# Binding a DUF2867 Domain: A Walk Along the Interface

The target was a DUF2867 domain-containing protein from Thalassospira.

Target sequence: MRHRASMRPVAIPHPAMPEGDWGDCFSITTSASGLTPEIAARQIMGSRPDWVVRLMLMRDFLMRPFGLKSGMHEPENPDVIGIFPVITRDETSIILGLNDRHLDFRLVIELEPAGNDQTQIHTTTIVKRHNIFGRLYLATITPFHNRIVPAMLNSAYAA

Starting binder sequence: DDDEEVERALRRFARRNGVDVEARPYDPRGRPAYMYSIEDLSDEQLERLRRLVRRLRERARARGYRLSSFPHPIGGRYRVGFQYRNVR

This is the structural model for those sequences.
Amino acid sequence: MRHRASMRPVAIPHPAMPEGDWGDCFSITTSASGLTPEIAARQIMGSRPDWVVRLMLMRDFLMRPFGLKSGMHEPENPDVIGIFPVITRDETSIILGLNDRHLDFRLVIELEPAGNDQTQIHTTTIVKRHNIFGRLYLATITPFHNRIVPAMLNSAYAA
Amino acid sequence: DDDEEVERALRRFARRNGVDVEARPYDPRGRPAYMYSIEDLSDEQLERLRRLVRRLRERARARGYRLSSFPHPIGGRYRVGFQYRNVR
């Protein structure tokens, strides 16, 4: 059966970052087996069409002046997935994220049983905007974010 | 309601284990939601809490809700919050 990513509501405050003041969630249902939160995070971050890569490079360019880490080629650090450090892990969830002077963010990936040997994967983004520049940055990237996250979920799992 | 069941269970756990629960409400203009933080957990207490939260998560799912729950990277802290699943 074909499943596509869909937007879901998110409750604030969120336990991944209680100080966060903005959030969204995209979810997809999959029949893929052997999923753990870490496997899902790696598959999602590795599923990037060319146009998504271009948007991510633009986002990374905008984020460099904010002092974010650019160590996406940190092969010896096992606590990095894609370009984001792992904040915490649990049996059903993984949190990635960074803090920076203009905004902090968390990318939360959660697995939930969906019946019929299927798993629902929730990808939640929580942001704390520290100042007007953080608010402007988030407003600027939100249209891209709203296209990138479902595209990565669909690329990884919508087959 | 579901918030009350979760809060009662977490507060009972905290009393039995000599730890505190902090509850944080959010703006009620949408739907009310609470986030709970439990601090100063030993490894054994954390494992007992995980089992409790697993049961609470199963009950919430049966009622159309999702609980998001995470240990904090600073040890001895655990957070639980409601997330909506099939929102009307």

Each structure, and each change in binding, was computed rather than measured.

## Helix 2

Round one was the swap R50Q, tried on the starting design, which served as the first reference. The result was about as good a predicted binder as before, so the reference kept R50. This residue sits on the binder's helix 2, where the arginine formed a salt bridge with the target's D90. Q50 formed a hydrogen bond to D90 instead. Glutamine has no charge to offer an aspartate, but it is still polar, and that may be why so little changed. Some contacts moved elsewhere: the binder's F70 lost its packing on the target's A16 and E110 and P73 lost I87, while H72 picked up A16 and Q83 picked up P15.

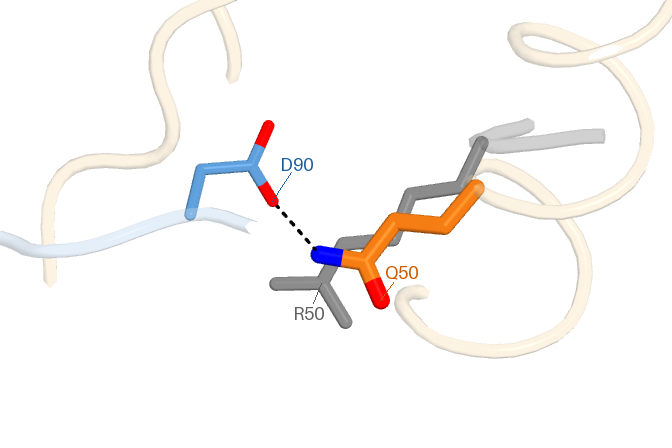
Close-up of R50Q, with the old side chain in gray, the new one in orange and the target's D90 in blue. Dashes in these pictures mark polar contacts in a single prediction; the text follows the consensus of the predictions, so the two can differ.

Round two stayed on helix 2 with R57H. It was a far poorer predicted binder, and the reference kept R57. The arginine had made only light contact with the target's E91 and T92, and H57 made no lasting contact at all. Histidine is smaller than arginine and carries much less positive charge at neutral pH, so it is probably a weaker partner for an acidic residue such as E91. Even so, losing so faint a contact does not fully account for so large a drop.

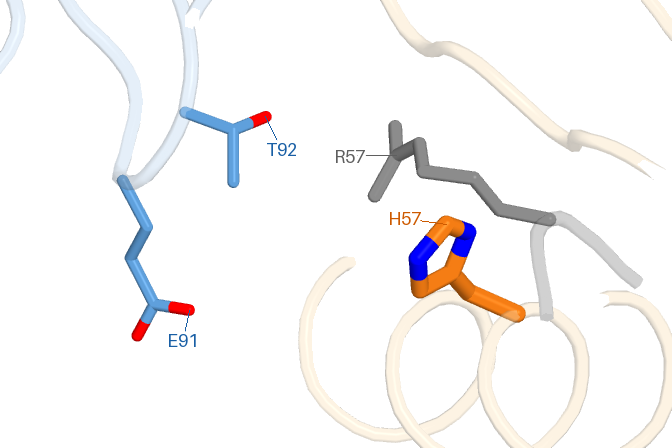
Close-up of R57H, with the target's E91 and T92.

## Strand 4 and a binder loop

Round three moved to the binder's strand 4 with F82W, which made a poorer predicted binder. F82 stayed in the reference. The phenylalanine had no lasting contact with the target, and the larger tryptophan only grazed the target's A11. Nothing in these contacts explains the decline.

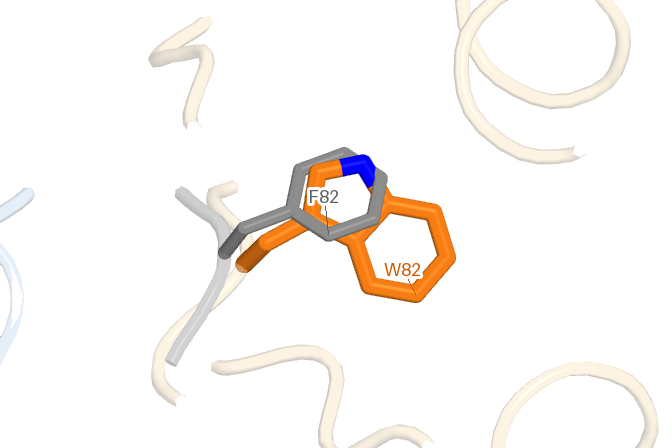
Close-up of F82W; no target residue is close enough to be drawn.

Round four tried Y84W on the same strand. Predicted binding was essentially unchanged, and Y84 was kept. Neither the tyrosine nor the tryptophan held on to any target residue. One aromatic side chain had replaced another away from the contact surface, which fits the flat result.

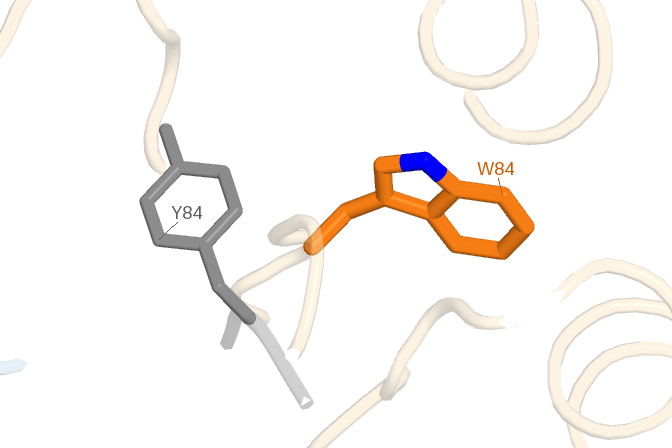
Close-up of Y84W, with the old binder laid onto the new pose; no target residue is close enough to be drawn.

Round five was P25L, in a loop of the binder. It too came out level with the reference as a predicted binder, and P25 remained. Neither side chain had a lasting contact with the target, so there was little at the interface for the swap to alter.

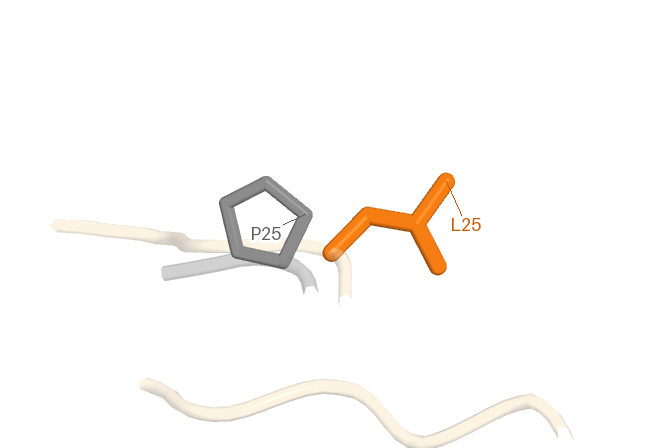
Close-up of P25L, with the old binder laid onto the new pose; no target residue is close enough to be drawn.

## Strands 3 and 4

Round six made two swaps together, S69A on strand 3 and R85L on strand 4. The pair was a better predicted binder and became the new reference, so both swaps were carried forward. At position 85, the arginine had lightly touched the target's R8 and E112, whereas L85 packed against P9 and V10. A nonpolar leucine plausibly suits that proline and valine better than a charged side chain does. At position 69, the serine had brushed D90 and S93, and the alanine kept only the faint touch on S93.

Helix 2 gained contacts as well. R57 now formed a salt bridge with the target's E110 and its side chain hydrogen-bonded to the backbone of L111, while R61 formed a salt bridge with E112. F70 lost A16 and E110, and P73 lost I87. Because the swaps arrived together, the gain cannot be assigned to either one.

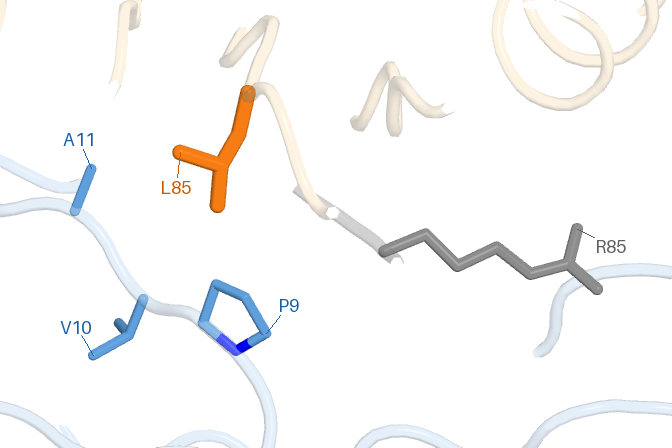
Close-up of R85L, with the old binder laid onto the new pose and the target's P9, V10 and A11.

Round seven paired Q83K with L85D, both on strand 4. This was a far poorer predicted binder, and the reference kept Q83 and L85. The glutamine's side chain had hydrogen-bonded to the backbone of the target's A11 and P13 and packed on P15; K83 kept only the packing on P15. L85 had rested on P9 and V10, and D85 held nothing. A charged aspartate is likely a poor match for those two nonpolar residues. The whole pose also shifted: R31 lost P9, R57 lost both E110 and the backbone of L111, and Y26 gained A11. The two swaps cannot be separated here.

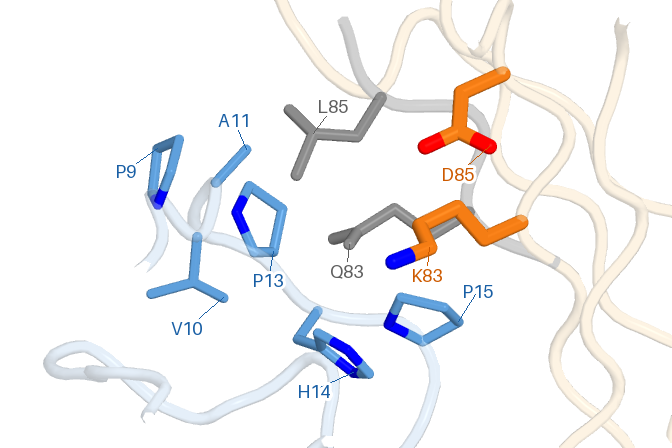
Close-up of Q83K and L85D, with the target's P9, V10, A11, P13, H14 and P15.

Round eight was P71Y on strand 3. As a predicted binder it matched the reference, which kept P71. Before and after, residue 71 made a backbone hydrogen bond to the target's T88 and packed on D90. Since that bond comes from the binder's backbone, it may depend little on which side chain is present. R57 also gained packing on T92, with no clear benefit.

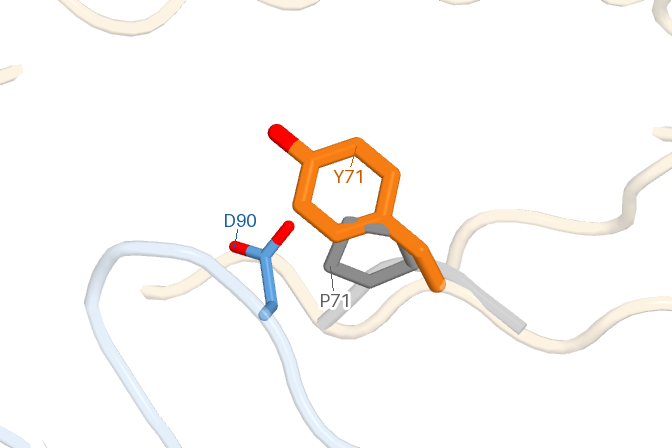
Close-up of P71Y, with the target's D90.

Round nine joined S68K on strand 3 to Q83W on strand 4. The combination was a poorer predicted binder, and S68 and Q83 stayed. S68 had formed a hydrogen bond to the target's E110. K68 packed on E110 and formed salt bridges with both E110 and E112, as a positive charge beside two acids might be expected to do. W83 packed on H14 and P15 but lost the hydrogen bonds to the backbone of A11 and P13.

The pose shifted again. R31 lost P9, and R57 lost E110 and the backbone of L111. In return, Y26 gained A11, F70 gained A16, and R50 hydrogen-bonded to the backbone of R89. The new salt bridges at 68 did not rescue the pair, but which swap did the harm is unknown.

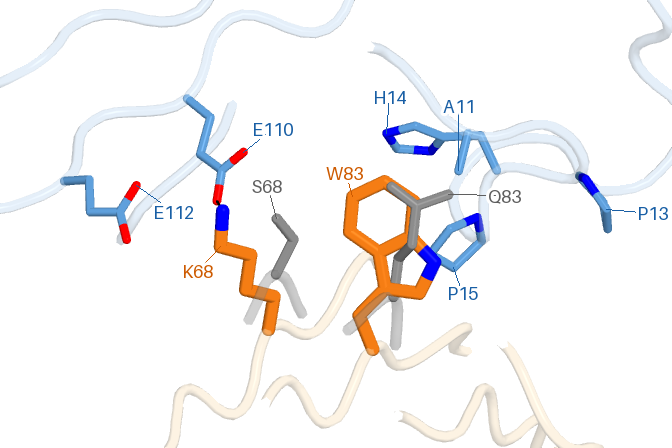
Close-up of Q83W and S68K, with the target's A11, P13, H14, P15, E110 and E112.

Round ten combined F82G and L85H on strand 4. It was a far poorer predicted binder, and the reference kept F82 and L85. F82 had lightly touched the target's P15; G82 lightly touched A11. The larger change was at 85, where the leucine's packing on P9 and V10 gave way to a histidine with no lasting contact. Histidine is more polar than leucine, which may suit this nonpolar patch less well.

Around them, R31 lost P9, M35 exchanged P13 for P18, and R57 traded its salt bridge with E110 for one with E112, plus a hydrogen bond to T92. As before, the two swaps share the result.

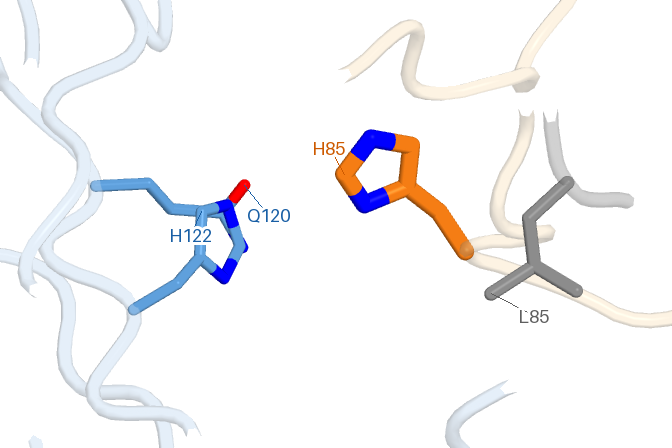
Close-up of L85H, with the old binder laid onto the new pose and the target's Q120 and H122.

## Strand 3 against the target's strands

Round eleven was a single swap on strand 3, H72F. It was a better predicted binder and became the new reference, now carrying F72. The histidine had only skimmed the target's P15, A16, T88 and I95. The phenylalanine packed firmly on A16, I87, T88 and I95. A large nonpolar ring is a natural partner for alanine and isoleucine, which probably accounts for at least part of the gain. R57 also picked up a hydrogen bond to T92 and packing on it.

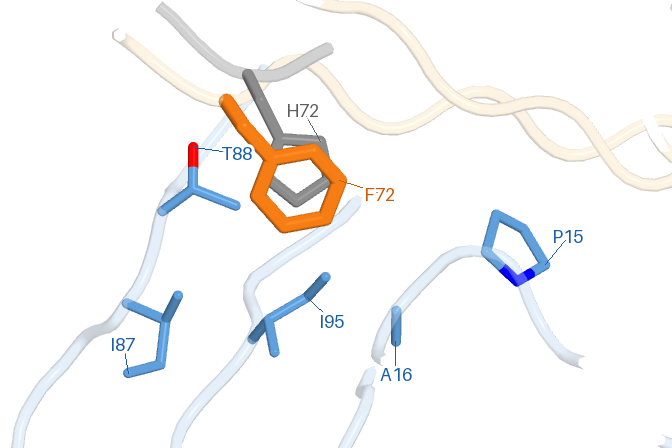
Close-up of H72F, with the target's P15, A16, I87, T88 and I95.

Round twelve repeated P71Y, this time beside F72. Once more the predicted binding was about the same, and P71 stayed. The backbone hydrogen bond to T88 and the packing on D90 both survived. F72 lost its packing on A16 and I87, and R57 lost its hydrogen bond to T92, yet the overall prediction barely moved.

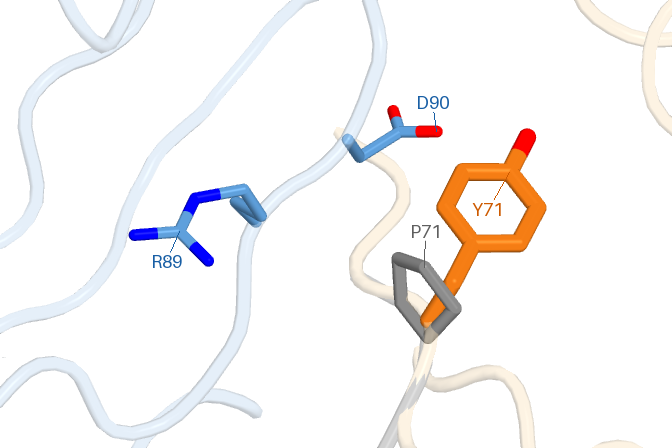
Close-up of P71Y, with the target's R89 and D90.

## Strand 4, helix 2 and the strand edges

Round thirteen returned to strand 4 with F82L. The new design was neither a clearly better nor a clearly poorer predicted binder, so F82 remained. Both side chains made the same light touch on the target's P15, and M35 gained packing on P18. Leucine is smaller than phenylalanine but also nonpolar, which may be enough at such a lightly used position.

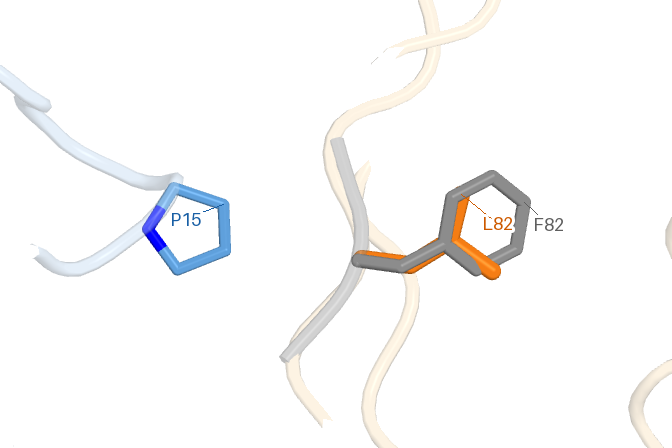
Close-up of F82L, with the target's P15.

Round fourteen tested R61L on helix 2. It was a poorer predicted binder, and R61 was kept. The arginine had packed on the target's E112 and P113 and formed a salt bridge with E112. L61 still packed on E112, but leucine has no charge, so the salt bridge was gone, as was the contact with P113. Losing that charge pairing is the likeliest reason for the decline.

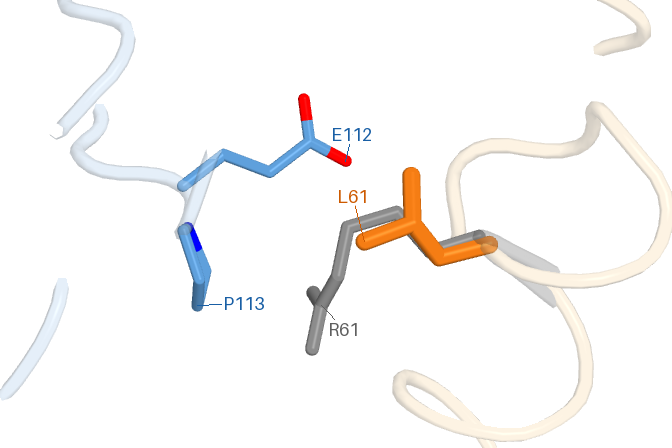
Close-up of R61L, with the target's E112 and P113.

Round fifteen was L67F on strand 3, and it left predicted binding about where it was. L67 stayed. Leucine and phenylalanine alike only grazed the target's E110, so the extra bulk brought no new contact there. R57 lost its hydrogen bond to T92.

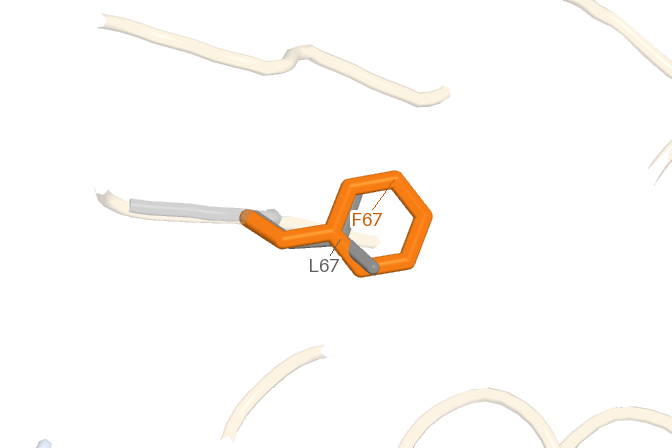
Close-up of L67F; no target residue is close enough to be drawn.

Round sixteen was L85F on strand 4. It was on a par with the reference as a predicted binder, and L85 was retained. The phenylalanine kept the packing on the target's P9 and V10 and added A11, consistent with a nonpolar patch that accepts either side chain. Elsewhere the changes were mixed. R61 hydrogen-bonded to the backbone of P113 and packed on A114 but lost its packing on P113; Q83 gained H14; and R57 lost both its contacts with T92.

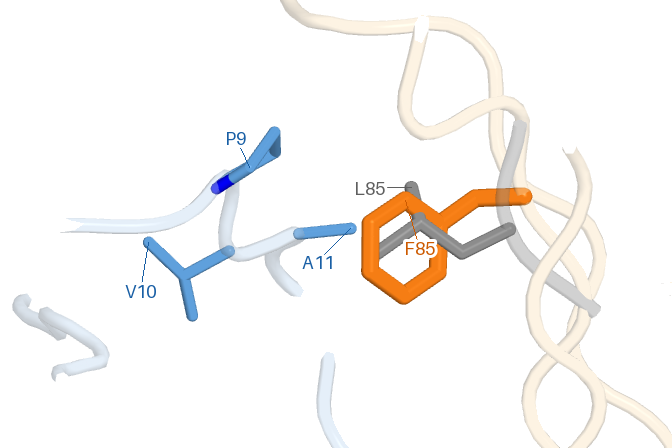
Close-up of L85F, with the target's P9, V10 and A11.

The best design overall was therefore the reference set in round eleven: the starting binder with S69A, R85L and H72F. It was a far better predicted binder than the start.

Final binder sequence: DDDEEVERALRRFARRNGVDVEARPYDPRGRPAYMYSIEDLSDEQLERLRRLVRRLRERARARGYRLSAFPFPIGGRYRVGFQYLNVR

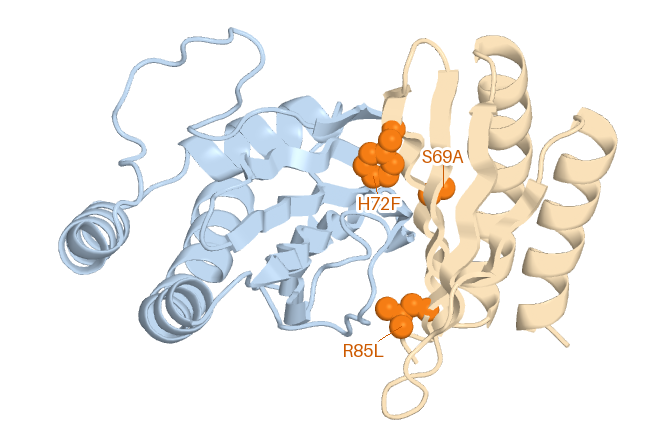
The whole final complex, with the target in pale blue, the binder in pale orange and the side chains that differ from the start as orange spheres.

## What this target wants from a binder

The predictions favor a binder that meets two kinds of surface. One is nonpolar. The target's P9 and V10 favor a nonpolar side chain at binder position 85, where leucine and phenylalanine did equally well. Aspartate and histidine there lost the contact and came with large declines, though each arrived with a second swap. The target's A16, I87 and I95 favor phenylalanine over histidine at position 72, the clearest single gain.

The other surface is acidic, and it favors arginine on helix 2. R57 and R61 are best kept, facing E110 and E112; replacing either one alone weakened the prediction. R50 is more forgiving, since glutamine could also engage D90.

Q83 is worth keeping for its hydrogen bonds to the backbone of A11 and P13. Both replacements lost them and fared worse, but always alongside another swap. Adding charge at position 68 is not a dependable gain either, with the same caveat.

Position 71 accepts proline or tyrosine, and position 82 accepts phenylalanine or leucine but not, by these predictions, tryptophan. Positions 25, 67 and 84 have little hold on the target, and the swaps tried there changed little. The main things to avoid are polar or charged side chains against P9 and V10, and the loss of arginine beside the target's acids.